# Designing a nanobody against an integron protein from Methylobacterium

The target is an integron protein from an unclassified Methylobacterium; the sequence shown may be one domain of it.

Target sequence: MNVPILMRGAIGEDACSETGKVIEVDPGIESFLPVQSGPGETPFREIGRLHNGDAVKVCEKIGPWIGIVYGSAPLGCRTTILVPVEQAYTGPCDHGWIMARNVNIDTK

Starting nanobody, numbered sequentially from its first residue: QVQLQESGGGLVQAGGSLRLSCAASGSISKINLMGWYRQAPGKQREFVAISLGTQLFYAGSVKGRFTISRDNAKNTVYLQMNSLEPEDTAVYYCNVMDEYYEYWGQGTQVTVSA

In silico complex, binder last:
Amino acid sequence: MNVPILMRGAIGEDACSETGKVIEVDPGIESFLPVQSGPGETPFREIGRLHNGDAVKVCEKIGPWIGIVYGSAPLGCRTTILVPVEQAYTGPCDHGWIMARNVNIDTK
Amino acid sequence: QVQLQESGGGLVQAGGSLRLSCAASGSISKINLMGWYRQAPGKQREFVAISLGTQLFYAGSVKGRFTISRDNAKNTVYLQMNSLEPEDTAVYYCNVMDEYYEYWGQGTQVTVSA
């Protein structure tokens, strides 16, 4: 089950205007933060993995979960565009859901 | 503070139908996700159905028999359960996520007799 990441920028702002870093992943061998296919554990599944310090772009919030875009692509992730109508992320980078507690938002 | 009120459970014969309701009230922001989970005695809680935006998700074991729906004006989610089987016997829990928080109901018993 896959839940798309919805994008909508405020007037004059990028669609995924908040950025942050992954934090508080336990520092064991092969320690990682699962990226979920939707905002929850069951029935959603792990579709990716992140580690402390990894950069994410925050696009959406549902309960304690945030919808993120992460990774890189040759021409960027297309998260810095104006998106006046709410729509699913269809850009080239990875996307999914992690808990908000695992992200330190770097904003003013 | 949000309160979830579940109703509609009870005892029913195999092949029968029930409709569960879960109303969210209190200081609640926009509800994004509403769903149902269930737990039978001695088993782990399992997924039943989720309504999220325009998407509906069902567990394989209930697909075609159960229908989730919601009334956003009343902050209420429903589970129409048809063709009930004894294996559907469980406590059914309402799950709600608004913009920031996750909430769970206290559960309602559904018992399906042979």

Nothing here was measured: the structures and the effects of every substitution are computed predictions.

## L33Y/I50A/M97F/Y101W

The first design changes four binder residues. In CDR1, Leu33 lightly touches the target's Pro39 and Ile62, and becomes Tyr. In CDR2, Ile50 packs against Pro43 and Phe44, and becomes Ala. In CDR3, Met97 lies against Ile62, Gly63 and Trp65, and becomes Phe, while Tyr101, which grazes Gly63 and Pro64, becomes Trp.

The set is expected to hurt badly, and the starting nanobody remains the running best. The model finds no placement it trusts, so there are no new contacts to read. Ala50 is much smaller than Ile and may leave a gap beside Pro43 and Phe44, but the four changes cannot be separated.

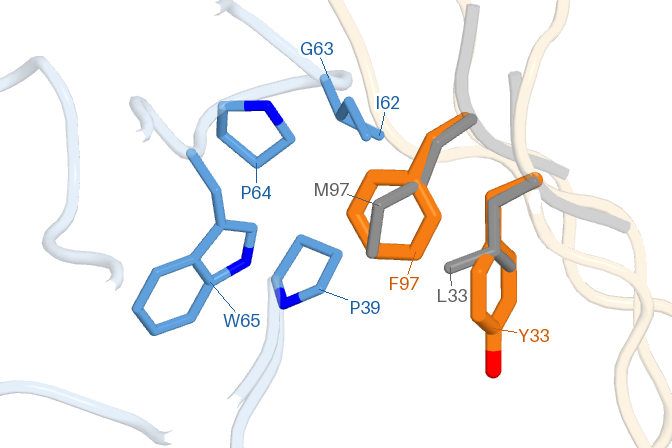
Close-up of M97F and L33Y laid onto the earlier pose, with the old side chains gray, the new ones orange and target residues Pro39, Ile62, Gly63, Pro64 and Trp65 blue. These views use one predicted model apiece and draw its polar contacts as dashes; the text follows the consensus of the predictions, so the two can differ.

## L52W/Y58N/Y100F/Y101H

Leu52, in CDR2, packs on the target's Val3 and Pro39 and is replaced by Trp. Nearby Tyr58, which only brushes Met1, becomes Asn. In CDR3, Tyr100 and Tyr101 both graze Gly63 and Pro64; they become Phe and His.

This design comes out behind in the prediction and is set aside. Trp52 reaches Met1, Val3 and Pro4 but gives up Pro39. Around it, Ile50 loses Pro43 and Phe57 loses Val3, though Leu33 gains Pro39. A likely reading is that the bulky Trp disturbs its neighbors, so its own new contacts come at their expense.

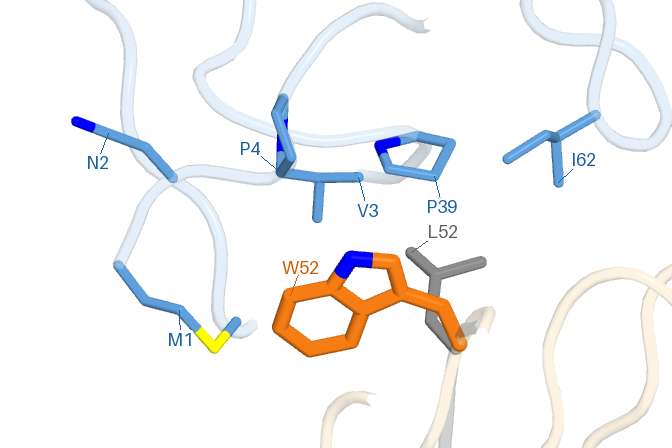
Close-up of L52W with target residues Met1, Asn2, Val3, Pro4, Pro39 and Ile62.

## G53R/Q55E/M97A

Gly53, in CDR2, has no steady contact with the target and becomes Arg. Two positions on, the side chain of Gln55 hydrogen-bonds to the backbone of Asn2; it becomes Glu. In CDR3, Met97 and its packing on Ile62, Gly63 and Trp65 give way to Ala.

The prediction puts this design behind the running best, which is kept. Arg53 does find partners: a salt bridge with Glu60, a hydrogen bond to the backbone of Pro4 and packing on Leu6. Glu55, however, loses the bond to Asn2, and Ala97 only skims Ile62 and Gly63. The short Ala side chain probably gives up more apolar contact than the set can afford.

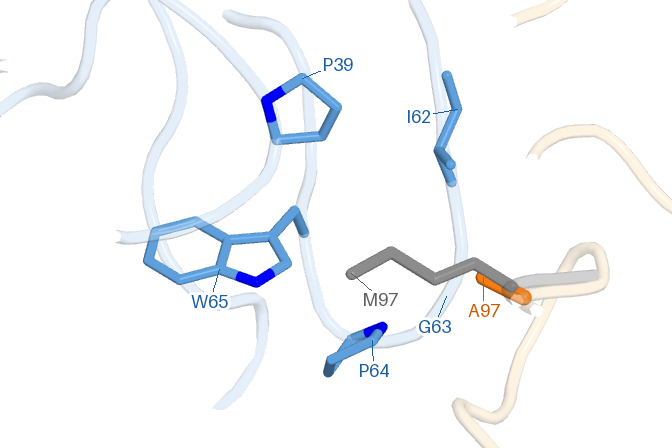
Close-up of M97A with target residues Pro39, Ile62, Gly63, Pro64 and Trp65.

## Q55L/E99T/Y101N

Here Gln55, with its hydrogen bond to the backbone of Asn2, becomes Leu. In CDR3, Glu99 pairs backbone to backbone with the target's Gly63 and becomes Thr, and Tyr101, lightly touching Gly63 and Pro64, becomes Asn.

Together these substitutions are expected to help, and the design becomes the new running best. Leu55 trades its hydrogen bond for packing on Val3 and Pro4, an apolar side chain meeting apolar neighbors. Thr99 keeps the backbone pairing with Gly63, and Asn101 keeps its light touch. Leu55 shows the clearest change in contacts, but nothing isolates its share of the gain.

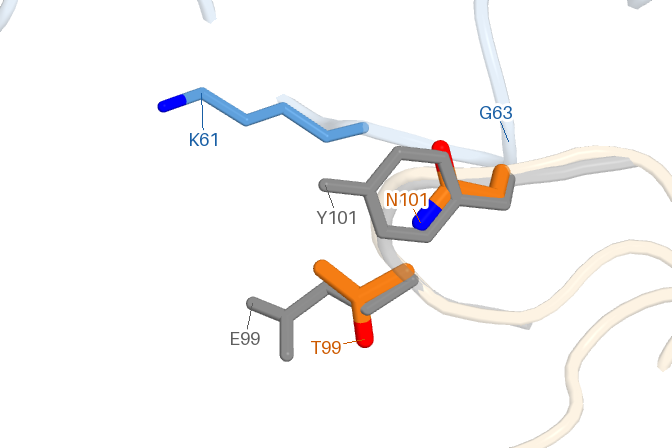
Close-up of E99T and Y101N with target residues Lys61 and Gly63.

## N32Y/L55Y/Y58L/E102M

The next design builds on Leu55, Thr99 and Asn101. In CDR1, Asn32 packs on Ile62 and becomes Tyr. In CDR2, Leu55 packs on Val3 and Pro4 and becomes Tyr, while Tyr58, brushing Met1, becomes Leu. In CDR3, Glu102 sits against Pro64 and becomes Met.

It falls far behind in the prediction, and all four substitutions are dropped. Yet the contacts barely move: Tyr32 still packs on Ile62, Leu58 still brushes Met1 and Met102 still covers Pro64. Only Tyr55 loses ground, keeping Pro4 but not Val3. That seems too little to explain so large a drop.

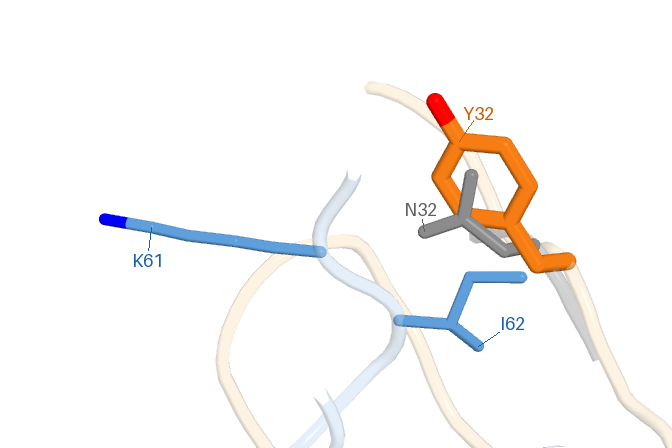
Close-up of N32Y with target residues Lys61 and Ile62.

## I50A/Y100F/E102R

Ile50, packed on Pro43 and Phe44, again becomes Ala, this time with two CDR3 changes. Tyr100, which lightly touches Lys61, Gly63 and Pro64, becomes Phe, and Glu102, against Pro64, becomes Arg.

The predicted loss is large, and the running best stands. The model offers no trustworthy pose, so the fate of each contact is unknown. E102R reverses a charge close to the target's Lys61, which may add repulsion, and Ala50 is again a much smaller side chain. Either could contribute.

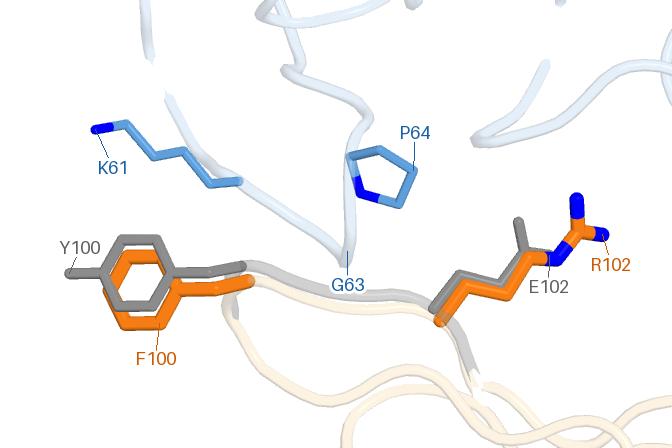
Close-up of E102R and Y100F with target residues Lys61, Gly63 and Pro64.

## I31V/N32Y/L52I/G53Y

Two CDR1 residues change: Ile31, which has no steady target contact, becomes Val, and Asn32, packed on Ile62, becomes Tyr. In CDR2, Leu52 packs on Val3, Pro39 and Ile62 and becomes Ile, while the contact-free Gly53 becomes Tyr.

This design comes out ahead in the prediction, and all four substitutions are carried forward. Tyr53 now packs on Val3, Leu6 and Ile62 and hydrogen-bonds to Glu60. Tyr32 keeps Ile62, and Ile52 keeps Val3 and Pro39. The costs are small: residue 52 leaves Ile62, and Met97 leaves Gly63. Tyr53 probably matters because it offers both an aromatic face and a polar hydroxyl, though the set was tried as a whole.

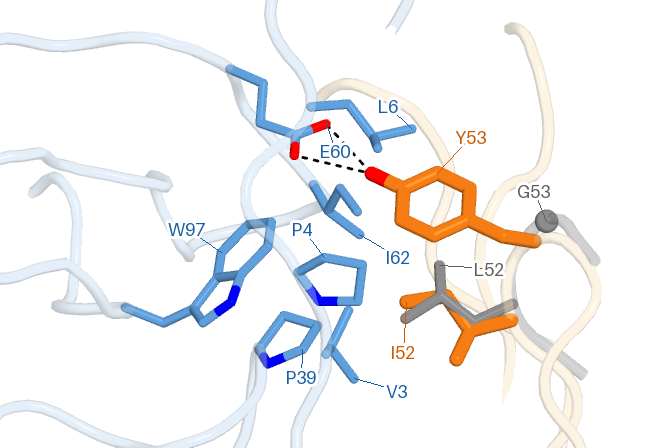
Close-up of L52I and G53Y with target residues Val3, Pro4, Leu6, Pro39, Glu60, Ile62 and Trp97.

## L33N/I52V/M97L/T99I

Four positions change on the new running best. Leu33, skimming Pro39, becomes Asn. Ile52, on Val3 and Pro39, becomes Val. Met97, on Ile62 and Trp65, becomes Leu, and Thr99, paired through its backbone with Gly63, becomes Ile.

The set is expected to hurt a great deal and is not kept. With no reliable pose, the contacts cannot say why. One possibility is L33N, which places a polar side chain in largely apolar surroundings.

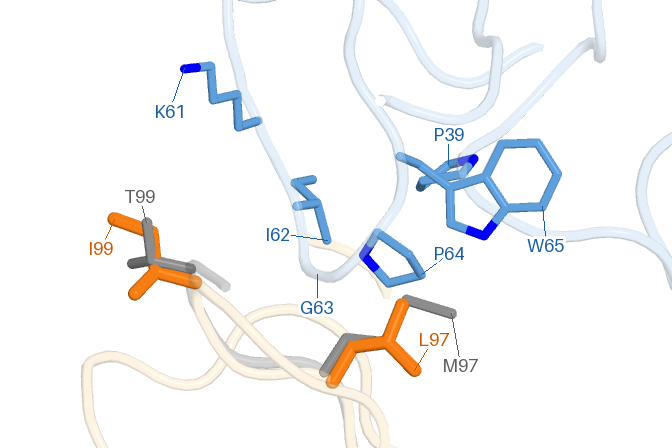
Close-up of M97L and T99I with target residues Pro39, Lys61, Ile62, Gly63, Pro64 and Trp65.

## I50V/D98F/T99N/Y100Q

Ile50, packed on Pro43 and Phe44, is trimmed to Val. In CDR3, Asp98 and Thr99 each pair through their backbones with Gly63, and become Phe and Asn. Tyr100, with light contacts to Lys61, Gly63 and Pro64, becomes Gln.

In the prediction this design trails by a wide margin, so the running best is retained. Val50 and Phe98 both end up without steady target contact. Asn99 holds its backbone pairing, and Gln100 still grazes Gly63 and Pro64. Losing the contacts at 50 and 98 together likely accounts for much of the drop.

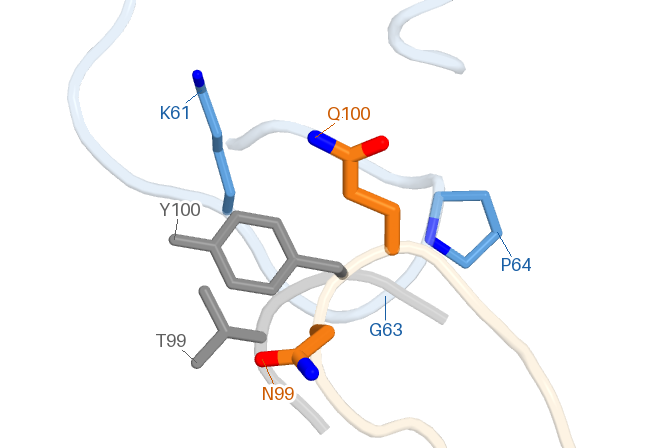
Close-up of T99N and Y100Q with target residues Lys61, Gly63 and Pro64.

## L33I/Y100F/N101H/E102I

Leu33, lightly touching Pro39, becomes Ile. The other changes are in CDR3: Tyr100, near Lys61, Gly63 and Pro64, becomes Phe; Asn101, grazing Gly63 and Pro64, becomes His; and Glu102, packed on Pro64, becomes Ile.

A large predicted loss follows, and none of the four is adopted. Ile33 actually gains packing on Pro39 and Ile62, Phe100 and Ile102 hold their contacts, and His101 loses only its touch on Pro64. The contacts do not explain the result.

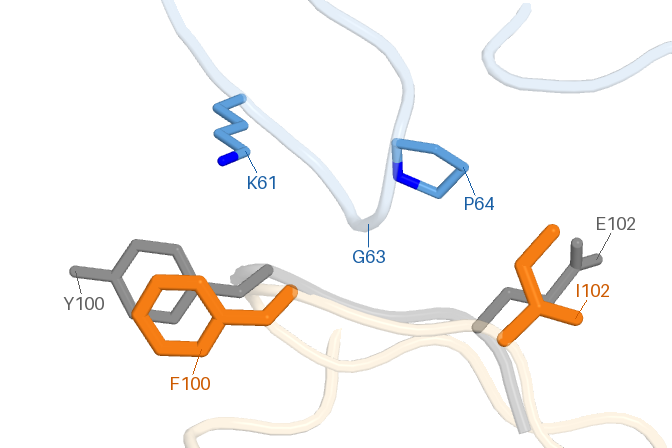
Close-up of Y100F and E102I with target residues Lys61, Gly63 and Pro64.

## L55S/F57T/T99K

Two apolar CDR2 residues are replaced by small polar ones: Leu55, packed on Pro4, becomes Ser, and Phe57, packed on Met1, Val3 and Phe44, becomes Thr. Thr99, paired with Gly63, becomes Lys.

This one comes out behind, and the running best carries on. Ser55 merely brushes Met1, Thr57 keeps only Met1, and framework Phe47 loses Met1. Leu33 gains Phe44 and Met97 gains Gly63, while Lys99 keeps its backbone pairing. The lost apolar surface at 55 and 57 is the likeliest reason.

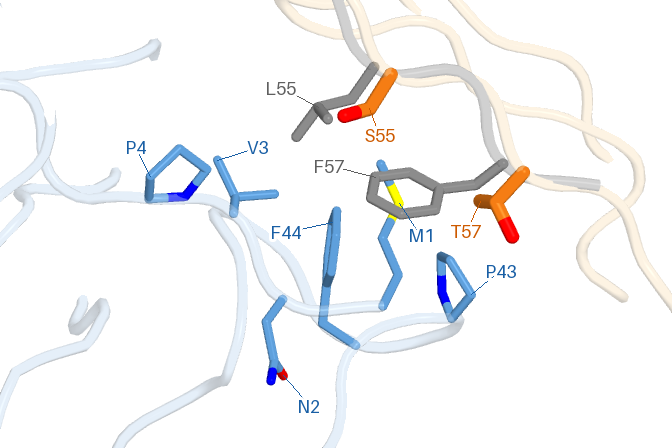
Close-up of F57T and L55S with target residues Met1, Asn2, Val3, Pro4, Pro43 and Phe44.

## Y32M/Y53F/L55N

Tyr32, against Ile62, becomes Met. Tyr53, packed on Val3, Leu6 and Ile62 and hydrogen-bonded to Glu60, becomes Phe, which differs only by the missing hydroxyl. Leu55, on Pro4, becomes Asn.

The trio is expected to hurt and is left out. Phe53 keeps all its packing but loses the bond to Glu60; Met32 stays on Ile62, and Asn55 barely reaches Pro4. Leaving Glu60 without its polar partner may be part of the cost, alongside the weaker contact at 55.

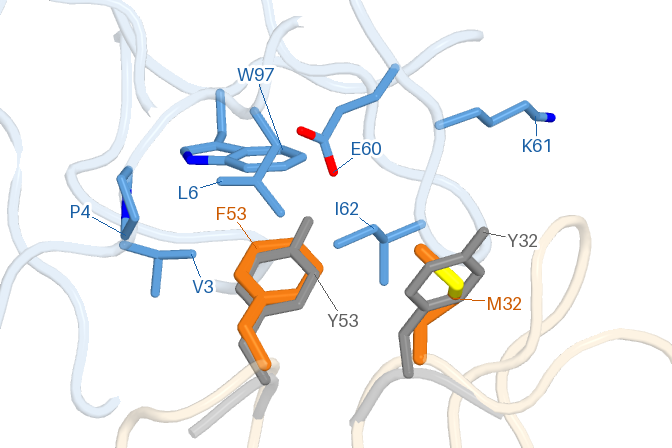
Close-up of Y53F and Y32M with target residues Val3, Pro4, Leu6, Glu60, Lys61, Ile62 and Trp97.

## Y53E/F57I/T99I/Y100L

Tyr53, with its packing and its bond to Glu60, becomes Glu. Phe57, on Met1, Val3 and Phe44, becomes Ile, as does Thr99, paired with Gly63. Tyr100, lightly touching Lys61, Gly63 and Pro64, becomes Leu.

The prediction drops sharply, and the running best is unchanged. Glu53 keeps only Leu6 and sits close to Glu60, where two negative charges should repel. Ile57 loses Val3 and Phe47 loses Met1, although Ile52 gains Ile62 and Leu55 gains Val3. Ile99 keeps its backbone pairing.

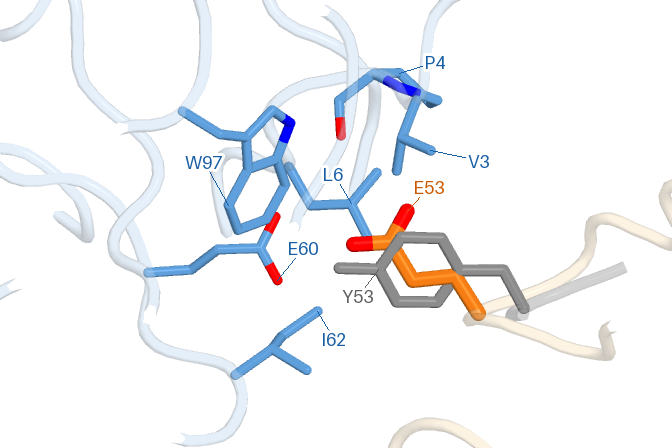
Close-up of Y53E with target residues Val3, Pro4, Leu6, Glu60, Ile62 and Trp97.

## Y53I/D98V/T99S

Tyr53, holding Val3, Leu6, Ile62 and Glu60, becomes Ile. Asp98 and Thr99, both paired through their backbones with Gly63, become Val and Ser.

This design lands far behind in the prediction and goes no further. No dependable pose emerges. Ile53 can offer neither an aromatic ring nor a hydrogen bond to Glu60, which may contribute, but the CDR3 changes are just as open to suspicion.

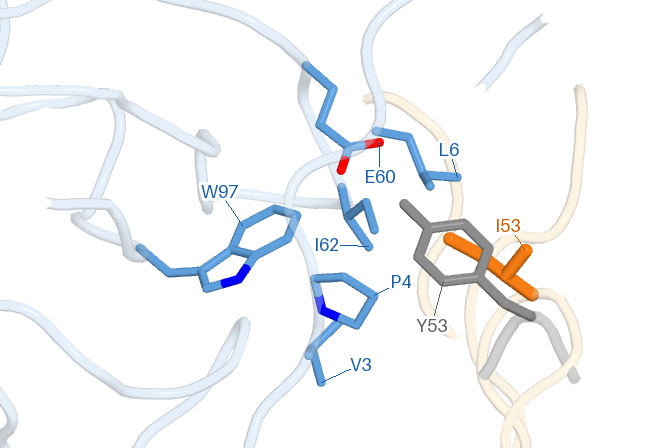
Close-up of Y53I with target residues Val3, Pro4, Leu6, Glu60, Ile62 and Trp97.

## Y32W/Y58I/D98N

Tyr32, on Ile62, becomes Trp. Tyr58, brushing Met1, becomes Ile. Asp98, paired with Gly63, becomes Asn, which removes a negative charge.

The prediction calls this level with the running best, so the substitutions are not carried forward. Trp32 still covers Ile62, Ile58 still brushes Met1 and Asn98 keeps its backbone pairing. Tyr53 adds Pro4 and Met97 adds Gly63. Contacts that are essentially preserved fit an outcome that hardly moves.

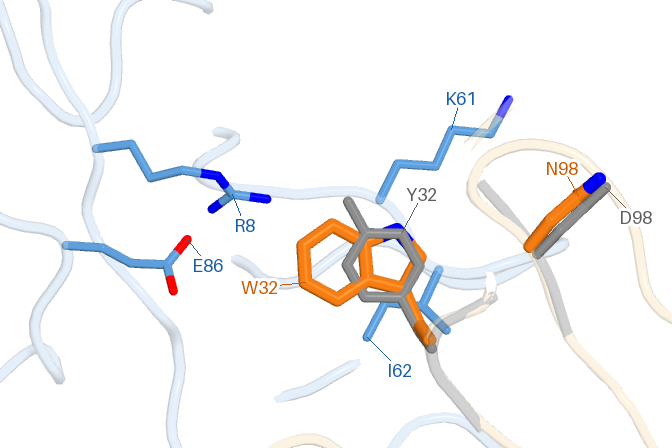
Close-up of Y32W and D98N with target residues Arg8, Lys61, Ile62 and Glu86.

## Y32F/Y53Q/T99S

Tyr32, on Ile62, becomes Phe. Tyr53, with its three packing partners and its bond to Glu60, becomes Gln, and Thr99, paired with Gly63, becomes Ser.

The set is predicted to be worse, and the running best holds. Phe32 stays on Ile62, but Gln53 keeps only Leu6, and Ser99 retains just light touches on Lys61, Ile62 and Gly63. Gln is polar but has no aromatic ring, so it probably cannot replace the packing of Tyr53.

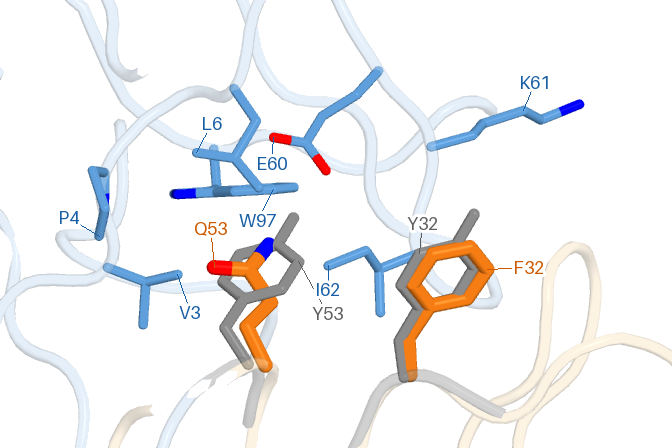
Close-up of Y53Q and Y32F with target residues Val3, Pro4, Leu6, Glu60, Lys61, Ile62 and Trp97.

## Y53I/F57Y/T99Y/N101L

Tyr53 again becomes Ile, giving up the same contacts to Val3, Leu6, Ile62 and Glu60. Phe57, on Met1, Val3 and Phe44, becomes Tyr. Thr99, paired with Gly63, also becomes Tyr, and Asn101, grazing Gly63 and Pro64, becomes Leu.

It comes out far behind in the prediction, and the running best is kept. Tyr57 gains a hydrogen bond to the backbone of Asn2 but loses Phe44. Tyr99 adds packing and a backbone hydrogen bond to Lys61 while keeping Gly63. Ile53, though, barely meets Leu6. The loss at 53 may outweigh the gains.

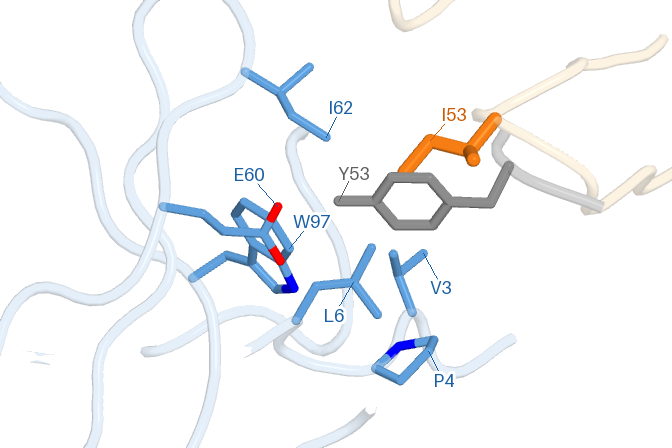
Close-up of Y53I with target residues Val3, Pro4, Leu6, Glu60, Ile62 and Trp97.

## The final design

The overall best is the design carrying Q55L/E99T/Y101N and I31V/N32Y/L52I/G53Y, predicted to be far better than the starting nanobody.

Final nanobody: QVQLQESGGGLVQAGGSLRLSCAASGSISKVYLMGWYRQAPGKQREFVAISIYTLLFYAGSVKGRFTISRDNAKNTVYLQMNSLEPEDTAVYYCNVMDTYNEYWGQGTQVTVSA

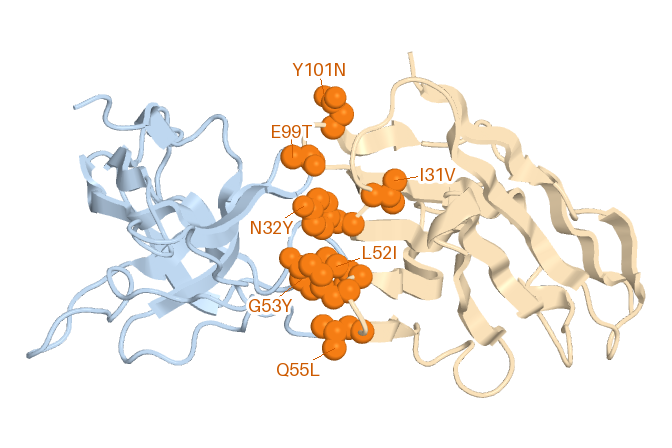
The whole final complex, with the target pale blue, the binder pale orange and the side chains that differ from the start shown as orange spheres.

## What this target wants from a binder

The predictions favor an apolar CDR2 surface with one well-placed polar group. Position 53 is the clearest case. Tyr packs on Val3, Leu6 and Ile62 and bonds to Glu60, while Phe, Gln, Glu and Ile all sit in designs that fall behind. A negative charge beside Glu60 looks especially unwise.

Around it, medium to large apolar side chains are favored: Ile50 against Pro43 and Phe44, Ile52 on Val3 and Pro39, Leu55 on Pro4, and Phe57 on Met1, Val3 and Phe44. Shrinking 50, or making 55 or 57 small and polar, is best avoided. Bulk is no cure either, since Trp52 and Tyr55 also appear in losing sets.

In CDR1, an aromatic residue at 32 suits Ile62. Trp comes out level with Tyr in its set, and the sets with Phe or Met trail for reasons that may lie elsewhere.

In CDR3, Met97 covers Ile62 and Trp65, and no set with Ala, Leu or Phe there keeps up. Positions 98 and 99 pair with Gly63 through their backbones, so what matters is probably a side chain that leaves this pairing intact. Asp or Asn seems acceptable at 98; Thr is the safest choice at 99, although several alternatives keep the pairing and still lose. Glu102 is also best left alone, for reasons the contacts do not show.

Most substitutions were tried in company, so these are leanings rather than rules. Framework residues Tyr37 and Phe47, which contact Thr42, Met1 and Pro43, were never varied.